The starting design was an 81-residue helical minibinder set against a thiol peroxidase from an uncultured Clostridium species. All structures and outcomes described here were predicted by computation, and none was measured in an experiment.

Target sequence: MRTTKMRGNEVHLVGDEIKLGDMFPNFKASVNVVEDMNLNDVNGVRIILAVPSVDTPICDMELKKVASEVASLDGVNLIGISKDLPFAQSRWCVDVENEDIHIVSDFKHANFAELTGTLILETGLLTRASFVLDKDGKVQFAEYLEEIGMEPSYDKIMKVAKSLM

Starting binder sequence: GMSVEEKIRRFHEILQRIARSEDEEELAELFREVLEAHDELYEAREEIPEEVRLAVVRAWVELMRQFDPLFLKRMIDEARQ

Folding the sequences together gives this model.
Amino acid sequence: MRTTKMRGNEVHLVGDEIKLGDMFPNFKASVNVVEDMNLNDVNGVRIILAVPSVDTPICDMELKKVASEVASLDGVNLIGISKDLPFAQSRWCVDVENEDIHIVSDFKHANFAELTGTLILETGLLTRASFVLDKDGKVQFAEYLEEIGMEPSYDKIMKVAKSLM
Amino acid sequence: GMSVEEKIRRFHEILQRIARSEDEEELAELFREVLEAHDELYEAREEIPEEVRLAVVRAWVELMRQFDPLFLKRMIDEARQ
Repeated sequence: MRTTKMRGNEVHLVGDEIKLGDMFPNFKASVNVVEDMNLNDVNGVRIILAVPSVDTPICDMELKKVASEVASLDGVNLIGISKDLPFAQSRWCVDVENEDIHIVSDFKHANFAELTGTLILETGLLTRASFVLDKDGKVQFAEYLEEIGMEPSYDKIMKVAKSLM
Repeated sequence: GMSVEEKIRRFHEILQRIARSEDEEELAELFREVLEAHDELYEAREEIPEEVRLAVVRAWVELMRQFDPLFLKRMIDEARQ
């Protein structure tokens, strides 16, 4: 079984990793408690950031950092996804209003976690993982962090996204 | 006011009351209370260890998933009026 770490302690990841070159699965996620979004409804280059919760300072900083860079680009969309309830996410979104930034929840459908191998068995929350998709939905960058407290490879993520514009 | 530890304890106590309630009028008030308590925890998030904050998220999500989505939307909308 695949693993990551929480504060140095081993935890288990359910399912299989997304690999470089795969076609990213068309997951469904909640925009609010009743409305959904499908990945294939979002066009262009897509940066997908899976985080444990938008309510932690580390995840908040990650999402805001990438959102800020995406806001200055044409044809790049950010999708932030967590198990948070949508109303906790909407509080975060008040400070970041941009049509290219989609903060969505896997709380109800649970298919993102299953399709991408991002579920932490012990917590029921998502691990920290990052993906960059080209315009056709093909994975051009994939990173599952070895410790959920580590920072993503921001420079690599943005370099890959920009190269695909 | 309340210490961070007291805010966390209050939040979990409200969740337990929601879990036990079958009275819609009581649930409407409890939803108002839990949203307020959650906002207080959010404002204090820098003072809460990440592990504890993730446990709060897990407890909240597990309980709220048990409700019909349209009922949740109604309770949240009424609580935020």

The binder's helix 3 lay across the target's loops, presenting Arg53, Leu54, Val57, Arg58, Trp60, Val61, Met64 and Arg65. From helix 2, His38, Asp39 and Tyr42 gathered around the target's Arg91. Helix 4 reached the target's Val33 and Val34, and all three helices touched its Phe87. Each trial was built on the best design so far, called the reference, and compared with it.

With phenylalanine in place of Leu35, the binder in the first trial was predicted to roughly match the reference. Both side chains rested against the target's Phe87 from helix 2, suggesting that either hydrophobic group could serve. Leucine stayed.

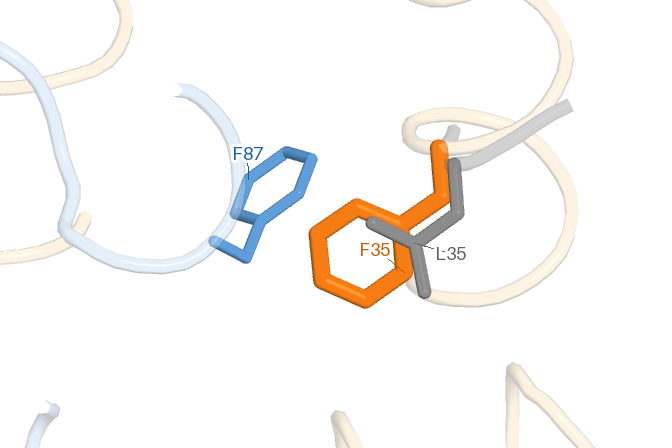
Phenylalanine in place of Leu35 beside target Phe87, with the old side chain gray, the new one orange and target residues blue. Throughout, dashed lines are the polar contacts of just the one model drawn; a bond that most other predictions lack is treated as absent in the text.

With glutamine in place of Glu50, the binder's modelled hold loosened sharply, and the mutation was dropped. This helix 3 glutamate had only grazed the target's Thr56 and Ile58, yet the variant could not be placed reliably. The contacts did not explain why removing the charge cost so much.

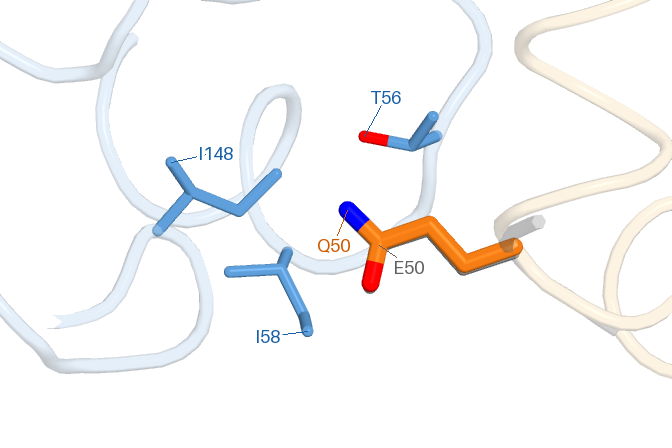
Glutamine in place of Glu50, overlaid on the earlier design's pose near target Thr56, Ile58 and Ile148.

For tyrosine in place of Arg65, predicted binding was greatly reduced. The arginine, on helix 3, had leaned on the target's Phe107 and hydrogen-bonded to its backbone, whereas the variant had no dependable pose. A stiff ring probably could not copy the reach of that flexible donor, and arginine was retained.

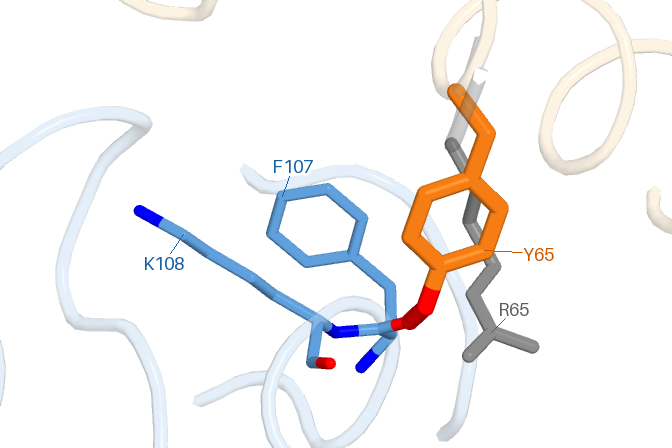
Tyrosine in place of Arg65, with target Phe107 and Lys108.

Histidine in place of Arg80 amounted to a neutral change in the predictions. The arginine on helix 4 had sat near the target's Arg91, another positive charge, while histidine made no lasting contact. Removing an apparent repulsion was not enough to displace the reference.

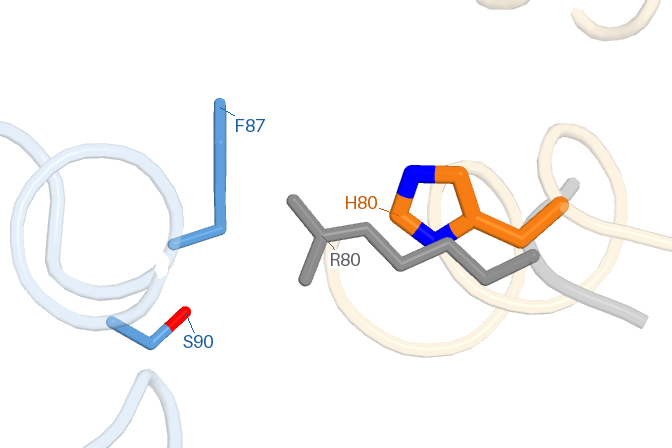
Histidine in place of Arg80, with target Phe87 and Ser90.

The variant with leucine in place of Glu50 and arginine in place of Glu51 lost much of its predicted affinity and was discarded. The binder's Glu51 had formed a salt bridge with the target's Arg7, and the variant found no convincing placement. Charge reversal may have brought repulsion, but position 50 had already proved sensitive alone, so neither mutation could be singled out.

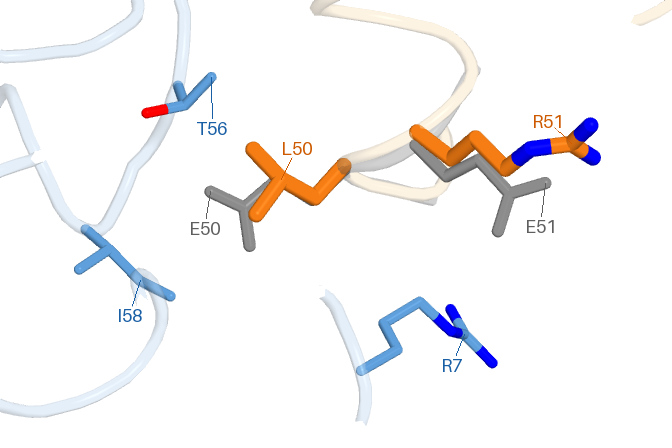
Leucine in place of Glu50 and arginine in place of Glu51, overlaid on the earlier design's pose near target Arg7, Thr56 and Ile58.

Given tyrosine in place of Arg53, the binder was expected to associate more readily, and it became the reference. Both residues lay against the target's Asp55, but arginine hydrogen-bonded to its backbone and tyrosine to its side chain. A hydroxyl held on a rigid ring plausibly suited that carboxylate. The binder's Arg45 took over the backbone bond and its Leu72 reached target Val33, although its Glu46 left target Pro57.

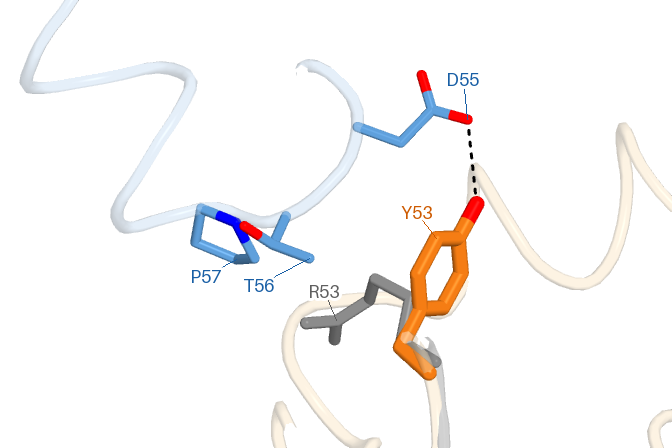
Tyrosine in place of Arg53, with target Asp55, Thr56 and Pro57.

With leucine in place of Trp60 and valine in place of Ile76, the binder was predicted to outbind the reference, and both mutations were carried forward. Leucine kept the tryptophan's contact with the target's Leu85 but gave up Phe87, while valine on helix 4 touched Phe87 as isoleucine had. These contacts offered no clear reason for the gain, and the trial did not separate the two mutations.

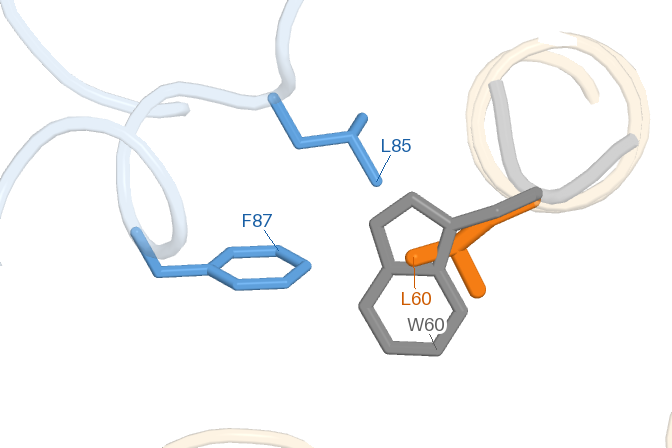
Leucine in place of Trp60, with target Leu85 and Phe87.

With methionine in place of Arg65, the computed grip on the target weakened greatly, so arginine stayed. In the reference it hydrogen-bonded to the backbones of the target's Phe107 and Lys108, while the variant gave no trustworthy structure of the complex. Methionine offered length and flexibility but no side-chain donor. Together with the tyrosine result, this suggested a need for both reach and hydrogen bonding.

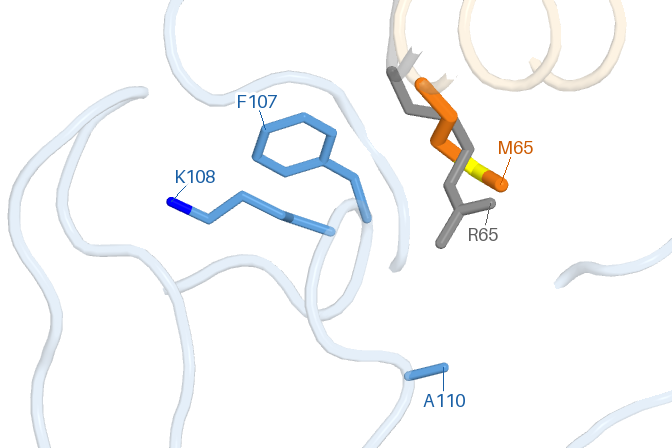
Methionine in place of Arg65, with target Phe107, Lys108 and Ala110.

After valine was put in place of Tyr42, predicted binding was essentially unchanged. The smaller side chain still met the target's Asp55 and Arg91 from helix 2, so the ring seemed dispensable. The binder's Arg45 gained a salt bridge to target Asp60, and its Arg80 a hydrogen bond to target Ser90, without net benefit. The reference kept tyrosine.

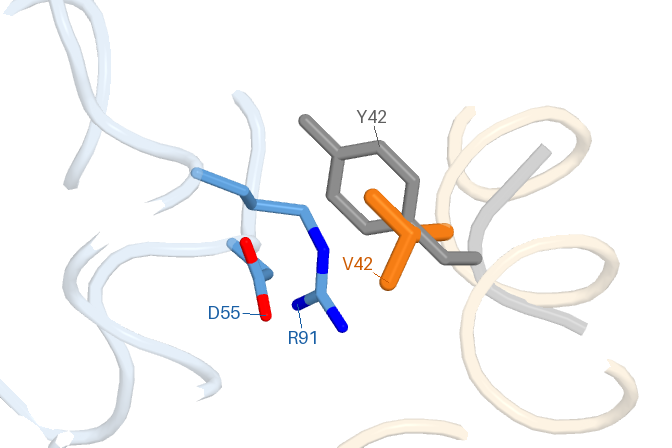
Valine in place of Tyr42, with target Asp55 and Arg91.

Phenylalanine in place of Tyr42, together with lysine in place of Leu60, was a large predicted setback, and neither was kept. The old residues had touched the target's Asp55 and Arg91, and its Leu85, respectively, but the variant's position was uncertain. A charge against hydrophobic Leu85 seemed the likelier cause, since position 42 had tolerated valine, though neither mutation was tested alone.

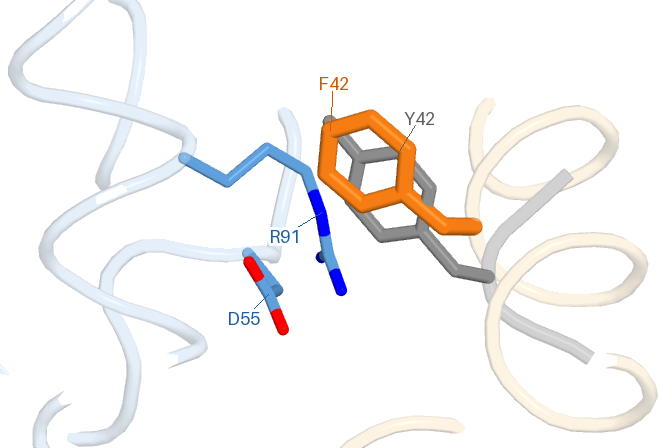
Phenylalanine in place of Tyr42, with target Asp55 and Arg91.

The variant with phenylalanine in place of Leu54 gained predicted affinity and became the reference. From helix 3, leucine had touched the target's Pro52 and Leu125. The ring kept both and extended to Met6, Thr56 and Ile148, apparently filling a largely hydrophobic patch more completely. The gain came even though the binder's Glu51 lost its salt bridge to target Arg7, and its Arg58 a hydrogen bond to the backbone of target Glu122.

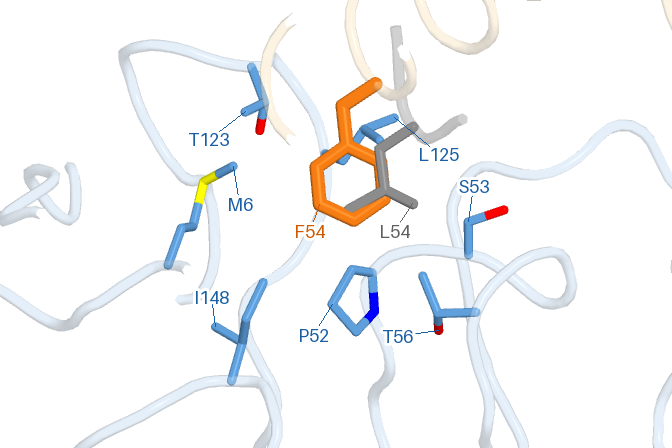
Phenylalanine in place of Leu54, with target residues including Met6, Pro52, Thr56, Leu125 and Ile148.

With histidine in place of Arg58, the modelled hold slackened severely, and the mutation was rejected. The arginine had stretched from helix 3 along the target's Thr123 and Gly124, while the variant lacked a reliable pose. Histidine, shorter and mostly uncharged, may have been unable to follow that loop.

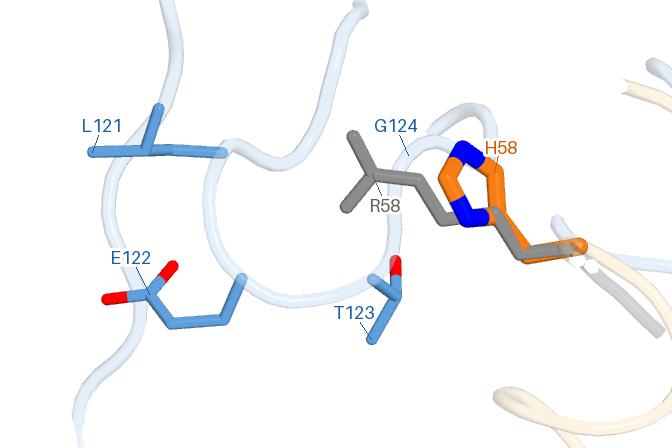
Histidine in place of Arg58, with target Leu121, Glu122, Thr123 and Gly124.

With tryptophan in place of Leu60, predicted binding improved, and the original residue returned to the reference. Leucine had touched only the target's Leu85, whereas the broad indole covered Leu85, Phe87 and Ala88. The binder's Arg58 also regained its bond to target Glu122. This hinted that Val76 had driven the earlier paired gain, although Phe54 had since changed the setting.

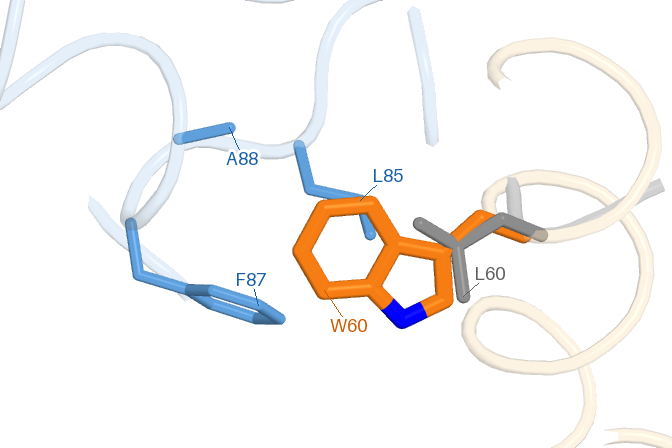
Tryptophan in place of Leu60, with target Leu85, Phe87 and Ala88.

Proline in place of Val61 was computed to be a major setback, so valine remained. It had nestled against the target's Leu85 and Phe107, and no credible arrangement emerged for the variant. Lacking a backbone amide hydrogen, proline probably disrupted helix 3 and the contacts along it.

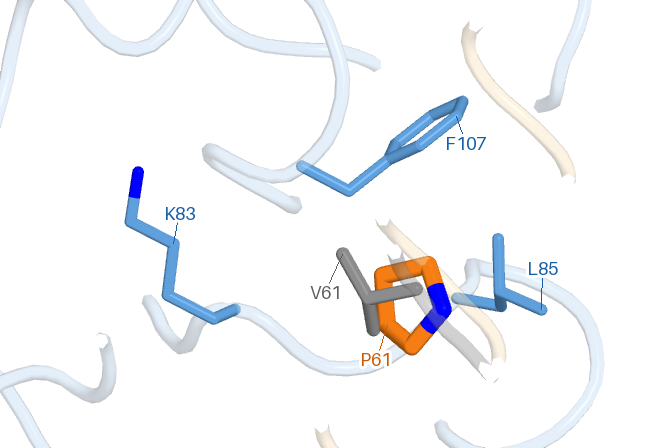
Proline in place of Val61, with target Lys83, Leu85 and Phe107.

The variant with arginine in place of Leu70 kept about the same predicted affinity and was not adopted. Either side chain on helix 4 merely brushed the target's Val34, which probably explained why such different chemistry mattered so little.

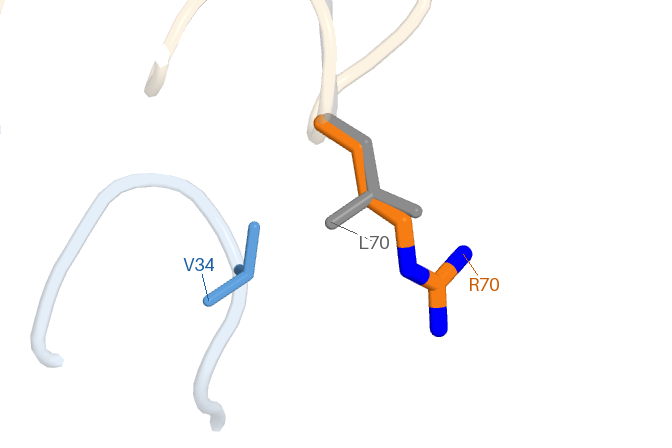
Arginine in place of Leu70, with target Val34.

The best design overall carried tyrosine in place of Arg53, phenylalanine in place of Leu54 and valine in place of Ile76. It was predicted to bind far better than the start, and its interface was modelled with confidence.

Final binder sequence: GMSVEEKIRRFHEILQRIARSEDEEELAELFREVLEAHDELYEAREEIPEEVYFAVVRAWVELMRQFDPLFLKRMVDEARQ

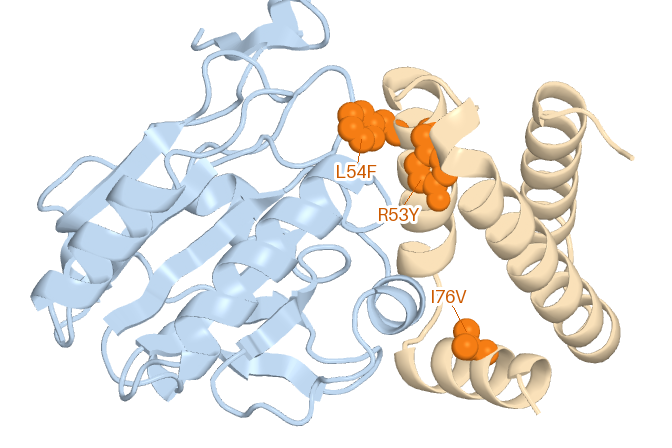
The whole final complex, with the target pale blue, the binder pale orange and side chains that differ from the start as orange spheres.

The predictions favored a binder whose helix 3 brought aromatic side chains to the target: Tyr53 to hydrogen-bond with target Asp55, Phe54 to fill the patch around target Pro52 and Leu125, and Trp60 to cover target Leu85, Phe87 and Ala88. They also favored arginines at binder positions 58 and 65, within reach of the target's loop backbones. Around these, the binder's Leu35, Leu72 and Val76 gave target Phe87 hydrophobic neighbors, while its His38 and Asp39 gave target Arg91 polar partners. Binder positions 35, 42, 70 and 80 each tolerated a substitution without benefit. The predictions argued against replacing Arg58, Arg65 or Glu50, against proline within helix 3 and, less certainly, against positive charge at binder positions 51 and 60.